The target was a bacterial toxin.

Target sequence: MSGYQLLPAAVRDVESIWDYIERNWGVKQAEAYLRQIQHAIESVAEHSDFGKRRADIAPVYYSIAVGSHVVFFRIEDGIVVVRVLHQRMDPRAHKLL

Starting nanobody, numbered sequentially along the chain: QVQLQESGGGLVQAGGSLRLSCAASGTILLIKATGWYRQAPGKERELVASIRSTGGTNYADSVKGRFTISRDNAKNTVYLQMNSLKPEDTAVYYCAVRPRGAPPGEEGYAYWGQGTQVTVSS

Computed backbone of the complex, before any changes:
Amino acid sequence: MSGYQLLPAAVRDVESIWDYIERNWGVKQAEAYLRQIQHAIESVAEHSDFGKRRADIAPVYYSIAVGSHVVFFRIEDGIVVVRVLHQRMDPRAHKLL
Amino acid sequence: QVQLQESGGGLVQAGGSLRLSCAASGTILLIKATGWYRQAPGKERELVASIRSTGGTNYADSVKGRFTISRDNAKNTVYLQMNSLKPEDTAVYYCAVRPRGAPPGEEGYAYWGQGTQVTVSS
């Protein structure tokens, strides 16, 4: 078990992030960035205290910032990543459920 | 880097079923697609089935309706359910991963498992 999983919307977010970075800076930069995102997710999967509580969004939501993005997740039997949004996006304007 | 661990191969009678498993570890977010290839003695390796990270699947004509590829995201494991097995399905089955940014075709599968033997007796 990996201790975390991504919901379909988060998978699509990661795909979009890859496409954007690859298009603008190439494959090596996109690869490095996704490794950074995965490392952040793994850190909260091991130590959920590293996540910031986001009751302003929903009662049991958390986030962790990585690069120019914010990973939104909830804690169940492990970490469930709901979305990965750019830091300038308003999470209330996007479906998190 | 992505590491792959296959399991579930073995000996089965014609008409039987097996389920192969491919557990992935490492940099999982870089996985664009996971595929199952097979190679019988003296034959070229062929794609059997694939599943993209977004859920889309493809199958070789020879296995359509008999094999099903699926993914358990919580376990980062891809399965190949093989039903109605025929002696012609006898081969070493390989799990392979296409990372993001890889070229199309088999050459884009950069990470490979060790292979698991499937033998279908008549």

All structures and binding changes here were computed by a model, and none was measured.

The first step paired Lys32→Tyr in the nanobody's CDR1 loop with Gly101→Ser in CDR3. Lys32 had formed a salt bridge with the toxin's Glu15, while Gly101 only grazed its Trp18 and Glu22. The variant was predicted to bind far worse, and the starting design remained the incumbent, the best so far. No reliable pose emerged. Removing the positive charge opposite Glu15 was a plausible cost, though the two mutations could not be judged separately.

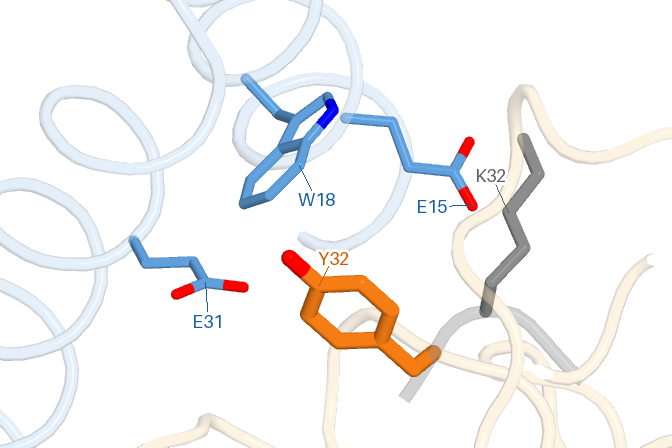
Lys32→Tyr, with the old side chain in gray, the new one in orange, and the toxin's Glu15, Trp18 and Glu31 in blue. Only one of the repeated predictions is pictured each time, with dashes for its possible hydrogen bonds; some don't hold up in repeat predictions, and the text doesn't count them.

Next came Arg100→Lys in CDR3, where the arginine had made a salt bridge to the toxin's Glu15 and rested against Trp18. This was computed to be favorable and became the incumbent. Lysine kept the bridge and packed against Glu15, Trp18 and Leu34, although the binder's Thr27 lost a hydrogen bond to the toxin's Arg35. The slimmer side chain probably fitted this partly hydrophobic patch better while supplying the same charge.

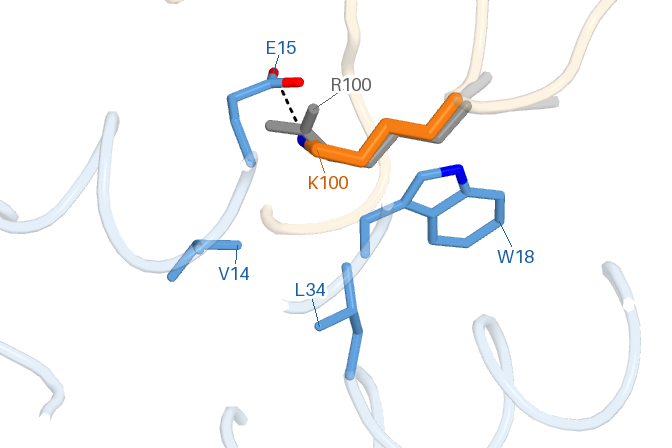
Arg100→Lys among the toxin's Val14, Glu15, Trp18 and Leu34.

Step three combined Thr27→Ser and Leu29→Tyr in CDR1. Thr27 had leaned on the toxin's Arg35, and Leu29 had nestled against its Leu6, Ile37 and Gln38, with a backbone hydrogen bond to Gln38. Predicted binding was much worse, so the pair was dropped. The model could not place the variant with confidence; tyrosine may have been too bulky for the leucine's niche.

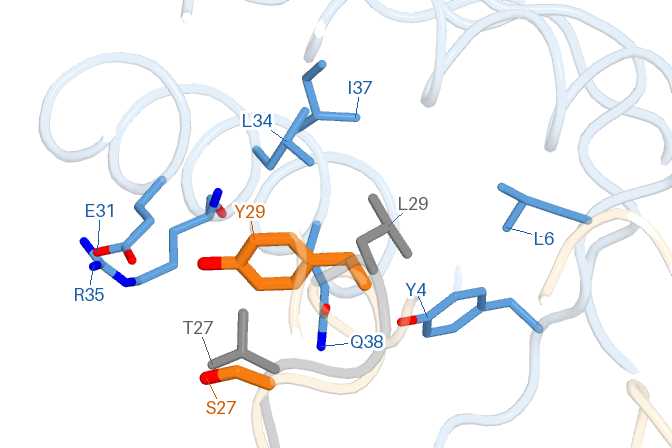
Leu29→Tyr and Thr27→Ser, overlaid on the incumbent's pose near the toxin's Leu6, Arg35, Ile37 and Gln38.

Thr27→Tyr and Ile28→Val followed. Beside the threonine's contact with Arg35, the binder's Ile28 had touched the toxin's Tyr4 and made a backbone hydrogen bond to Gln38. This design was predicted to bind better and took over as incumbent. Tyr27 lay against Arg35 and His39 on a toxin helix and hydrogen-bonded to His39, while Val28 kept the backbone bond but left Tyr4. Elsewhere, the binder's Leu30 and Ala74 gained packing, and its Ser53 and Asn76 lost hydrogen bonds. Tyrosine's broad ring and longer reach offered a likely explanation, but the gain belonged to the pair.

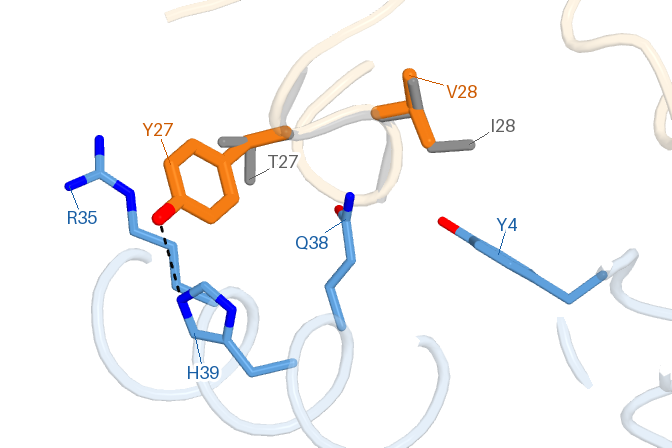
Thr27→Tyr and Ile28→Val beside the toxin's Tyr4, Arg35, Gln38 and His39.

Step five made a single mutation, Gly101→Gln, where the binder had just brushed the toxin's Trp18 and Glu22. It was computed to be strongly unfavorable and was discarded. With no trustworthy pose, the cause stayed uncertain: a long side chain may have crowded the site, or the loop may have missed glycine's flexibility.

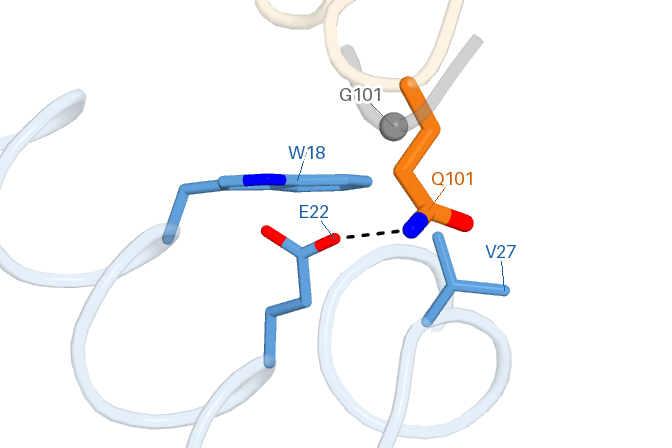
Gly101→Gln near the toxin's Trp18, Glu22 and Val27.

The same lightly engaged glycine changed in step six, which joined Gly101→Ser to Pro104→Arg. The proline had made no lasting contact with the toxin. Predicted binding improved, and both mutations entered the incumbent. Ser101 sat against the toxin's Trp18 and hydrogen-bonded to Glu31, whereas Arg104 found no steady partner. A small hydroxyl side chain seemed to suit the site, though arginine could have contributed through charge or loop shape.

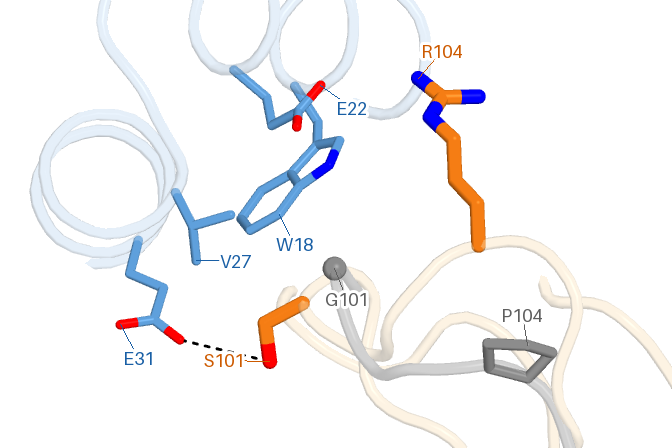
Gly101→Ser and Pro104→Arg, shown with the toxin's Trp18, Glu22, Val27 and Glu31.

Leu29→Asp and Leu30→Ile then altered neighboring CDR1 leucines. Leu29 had occupied the toxin's Leu6, Ile37 and Gln38 patch, and Leu30 had lain among its Trp18, Glu31, Leu34 and Arg35. The pair was predicted to bind far worse and was set aside. No convincing complex formed in the model. Burying aspartate's charge among hydrophobic groups was probably costly, and isoleucine's different branching may have added strain.

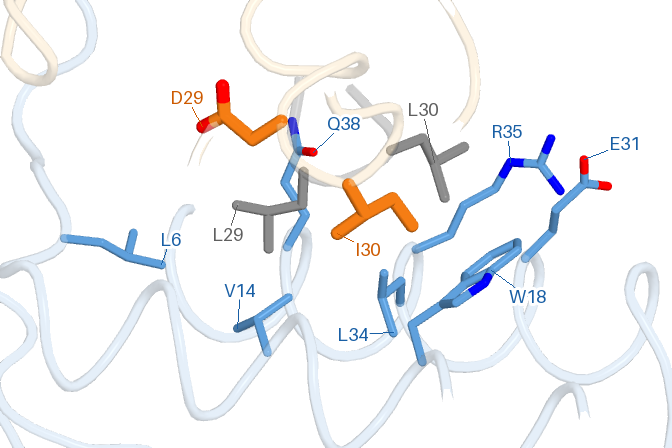
Leu29→Asp and Leu30→Ile, laid onto the incumbent's pose with the toxin's Leu6, Trp18, Leu34 and Gln38.

Step eight brought Thr54→Tyr in CDR2 together with Ser101→Gly. Thr54 had scarcely reached the toxin's Val11, while Ser101 had engaged its Trp18 and Glu31. The combination was computed to be unfavorable, and the incumbent stood. Tyr54 gained packing against the toxin's Arg12 and Glu15, but Gly101 only skimmed the surface. The lost serine contacts may have outweighed anything the tyrosine added.

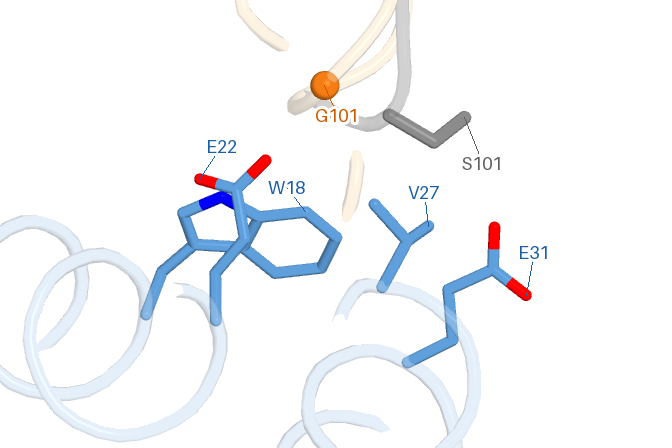
Ser101→Gly facing the toxin's Trp18, Glu22, Val27 and Glu31.

Lys100→Tyr and Ser101→Leu came next, replacing the lysine bridged to the toxin's Glu15 and the serine bonded to its Glu31. The model predicted much worse binding, and neither was kept. It found no dependable pose, perhaps because bulky, uncharged side chains were poor substitutes opposite those acidic residues.

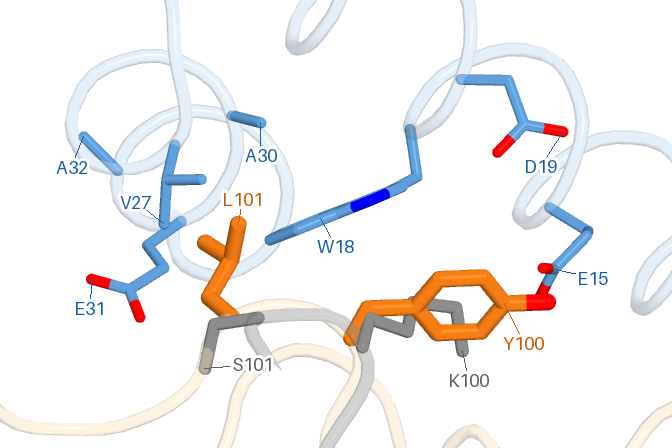
Lys100→Tyr and Ser101→Leu, superimposed on the incumbent's pose by the toxin's Glu15, Trp18, Val27 and Glu31.

In step ten, Tyr27→Arg accompanied Lys32→Thr. Tyr27 had rested on the toxin's Arg35 and His39, and Lys32 had paired with its Glu15. These mutations were computed to be highly unfavorable and were rejected. The pose was unresolved, but placing a positive charge near Arg35 while removing one near Glu15 plausibly hurt at both sites.

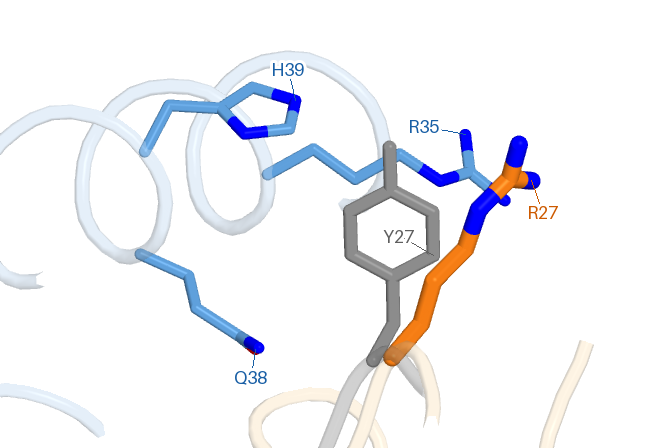
Tyr27→Arg, overlaid on the incumbent's pose beside the toxin's Arg35, Gln38 and His39.

Leu29→Lys and Thr54→Lys changed one binder residue tucked against the toxin's Leu6 and Ile37 and another in glancing contact with its Val11. The variant was predicted to bind far worse, leaving the incumbent in place. It lacked a credible pose. As with aspartate, a charge at position 29 probably suited the hydrophobic patch poorly.

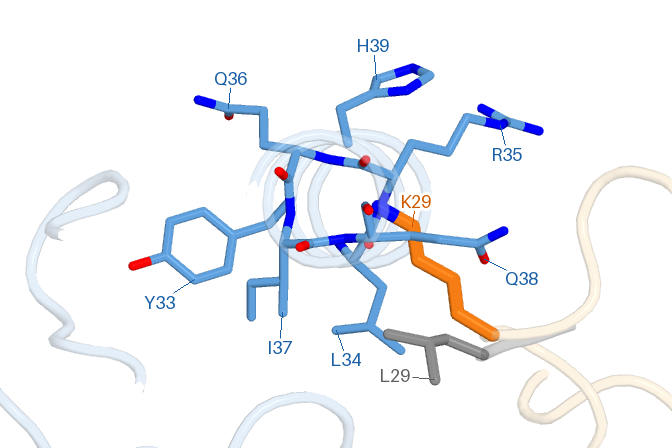
Leu29→Lys, laid onto the incumbent's pose along the toxin's Leu34, Ile37 and Gln38.

Step twelve tested Gly26→Asp alone, at a CDR1 residue whose backbone had hydrogen-bonded to the toxin's Gln38. Computed binding was far worse, and glycine stayed. Asp26 lost that bond and merely grazed Arg35. The binder's Tyr27 and Asn73 picked up contacts, but its Lys32 lost the salt bridge and Ala74 let go of the toxin's Ser2 and Gln5. Such scattered changes suggested that glycine allowed a backbone shape that seated the whole loop.

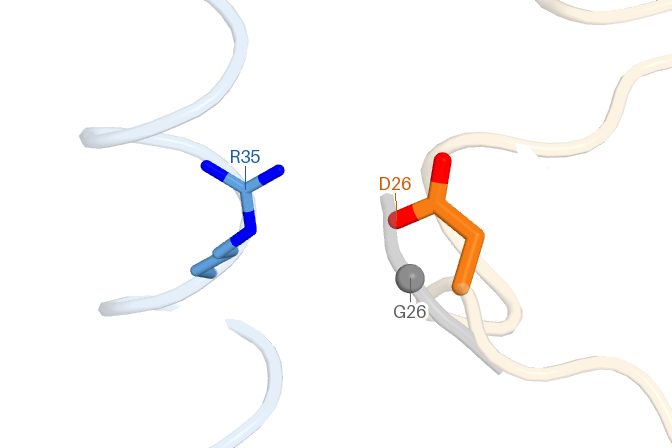
Gly26→Asp near the toxin's Arg35, with the old binder laid onto the new pose.

Tyr27→Thr and Val28→Ile then restored the starting residues at those positions. Tyr27 had contacted the toxin's Arg35 and His39, and Val28's backbone had bonded to Gln38. The reversal was computed to be unfavorable and was not adopted. Ile28 kept the backbone bond, but Thr27 no longer reached His39. The toxin's Glu15 also traded its salt bridge with the binder's Lys32 for a hydrogen bond with Ser53. Losing the ring's packing was a likely part of the cost.

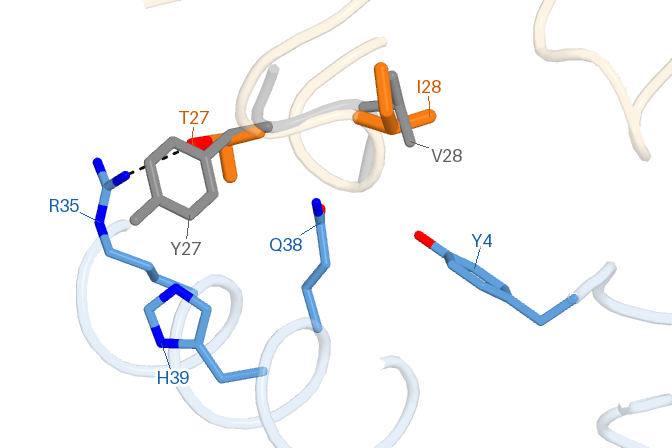
Tyr27→Thr and Val28→Ile next to the toxin's Tyr4, Arg35, Gln38 and His39.

Step fourteen coupled Leu30→Val with Ser53→Asn in CDR2. Leu30 had spanned the toxin's Trp18, Glu31, Leu34 and Arg35, while Ser53 hardly touched its Val11 and Glu15. This variant was predicted to bind worse, so the incumbent held. Asn53 packed against Val11 and hydrogen-bonded to Glu15, but Val30 retained only Leu34. Valine seemed too short to fill the leucine's space.

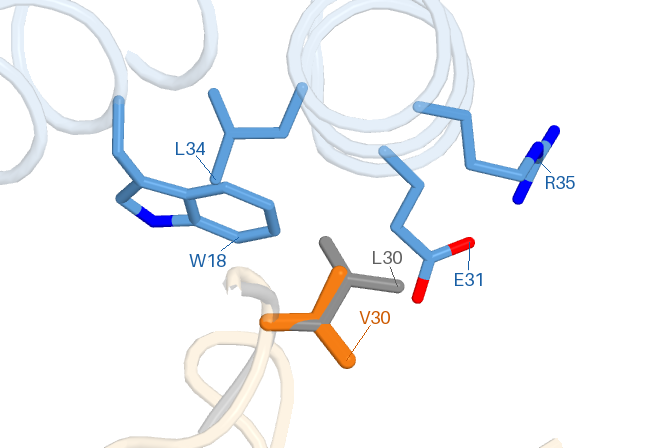
Leu30→Val among the toxin's Trp18, Glu31, Leu34 and Arg35.

With Tyr27→Val and Lys100→Leu, the changes fell on the binder's hydrogen-bond partner for the toxin's His39 and a salt-bridge partner for its Glu15. The result was computed to be strongly unfavorable and was passed over. Val27 touched only Arg35. Leu100 still packed against Glu15 and Trp18 and made a backbone hydrogen bond to Trp18, but its bridge was gone, as was that of Lys32. Hydrophobic packing apparently could not replace the lost polar interactions.

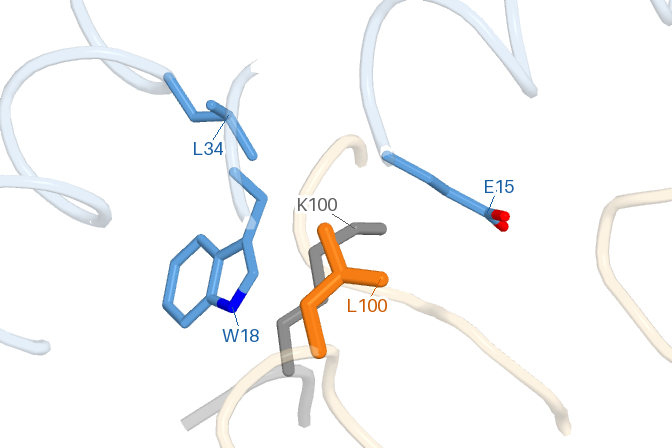
Lys100→Leu against the toxin's Glu15, Trp18 and Leu34.

Step sixteen tried Tyr27→Ser, at the toxin's Arg35 and His39, with Ser101→Asn, at its Trp18 and Glu31. Much worse binding was predicted, and both were dropped. Ser27 hydrogen-bonded to Arg35, while Asn101 preserved the serine's contacts and added the toxin's Val27. The contacts showed no obvious fault at 101, making the missing tyrosine ring the likelier cause.

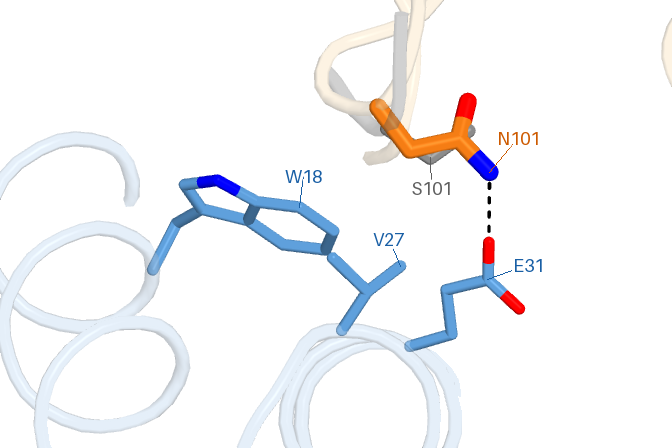
Ser101→Asn beside the toxin's Trp18, Val27 and Glu31.

Leu29→Tyr appeared again, now with Ser101→Glu. The leucine had fitted against the toxin's Leu6, Ile37 and Gln38, and the serine had bonded to its Glu31. The pair was predicted to bind far worse than the incumbent and went no further. No pose was reliable, but crowding at 29 and repulsion between Glu101 and the toxin's Glu31 were both plausible.

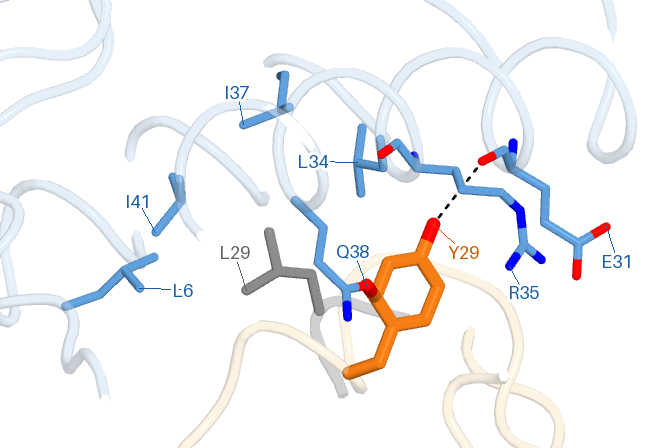
Leu29→Tyr near the toxin's Leu6, Leu34, Ile37, Gln38 and Ile41.

Leu30→Ala and Ser101→Phe replaced binder residues that had each touched the toxin's Trp18 and Glu31. Together they were computed to be very unfavorable, and the incumbent was unchanged. The model settled on no clear arrangement. Alanine probably left a gap, while phenylalanine may have needed more room than the serine site offered.

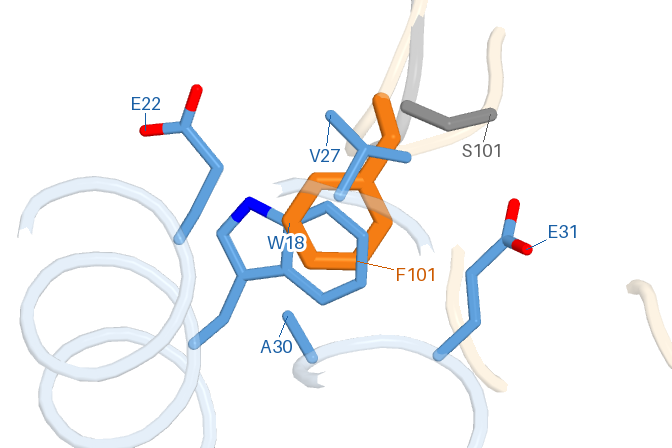
Ser101→Phe, superimposed on the incumbent's pose with the toxin's Trp18, Glu22, Val27 and Glu31.

Step nineteen combined Leu29→Gln, at the toxin's Leu6, Ile37 and Gln38, with Ser101→Ile, at its Trp18 and Glu31. The variant was predicted to bind far worse and was discarded. It docked differently: Gln29 now lay on Trp18, and Ile101 met the toxin's Leu6, Val14, Ile37 and Gln38. The hydrophobic patch may have drawn in the new isoleucine once the leucine was gone, at the expense of the earlier interface.

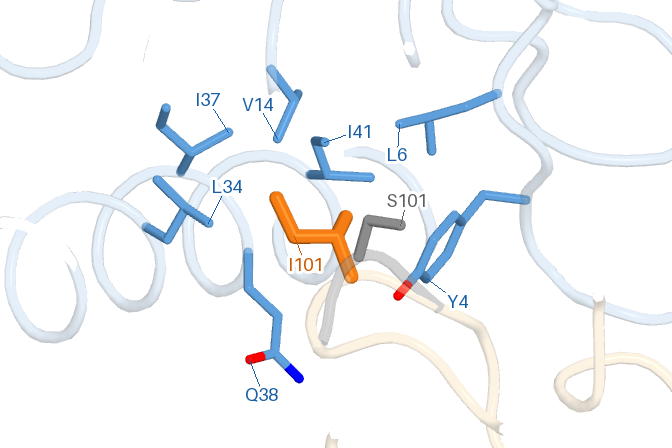
Ser101→Ile by the toxin's Leu6, Val14, Ile37 and Gln38, with the old binder laid onto the new pose.

The best design overall was the incumbent from step six, carrying Thr27→Tyr, Ile28→Val, Arg100→Lys, Gly101→Ser and Pro104→Arg. It was predicted to bind far better than the start, with a confidently modelled interface.

Final sequence: QVQLQESGGGLVQAGGSLRLSCAASGYVLLIKATGWYRQAPGKERELVASIRSTGGTNYADSVKGRFTISRDNAKNTVYLQMNSLKPEDTAVYYCAVRPKSAPRGEEGYAYWGQGTQVTVSS

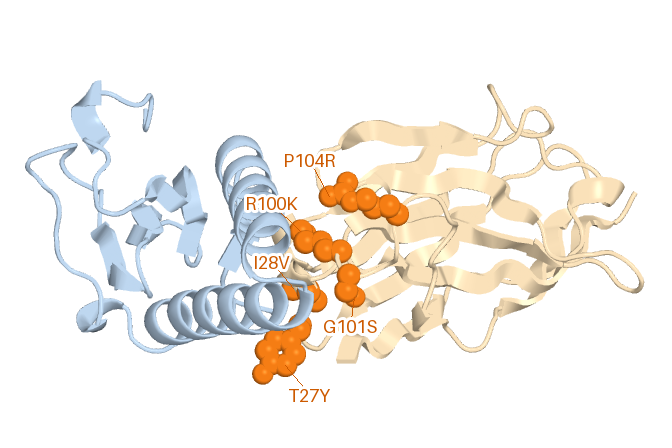
The whole final complex, with the toxin in pale blue, the nanobody in pale orange, and side chains that differ from the start as orange spheres.

The predictions favored a binder that gripped the toxin's helices through CDR1. That meant glycine at 26, backbone hydrogen bonds from positions 26, 28 and 29 to the toxin's Gln38, and tyrosine at 27, introduced alongside Val28, reaching its Arg35 and His39. Leucines at 29 and 30 covered the toxin's hydrophobic surfaces around Leu6 and Ile37 and around Trp18 and Leu34. Lysines at 32 and 100 complemented its Glu15, and a small, polar serine at 101 fitted between its Trp18 and Glu31.

The clearest things to avoid were aspartate at 26 and glutamine at 101, each computed to be strongly unfavorable alone. Paired mutations also argued, less directly, against charged, polar or aromatic residues at 29, shorter or differently branched ones at 30, bulk at 101, and loss of Tyr27 or either lysine's charge. Extra CDR2 contacts did not rescue predicted binding when these central contacts were weakened.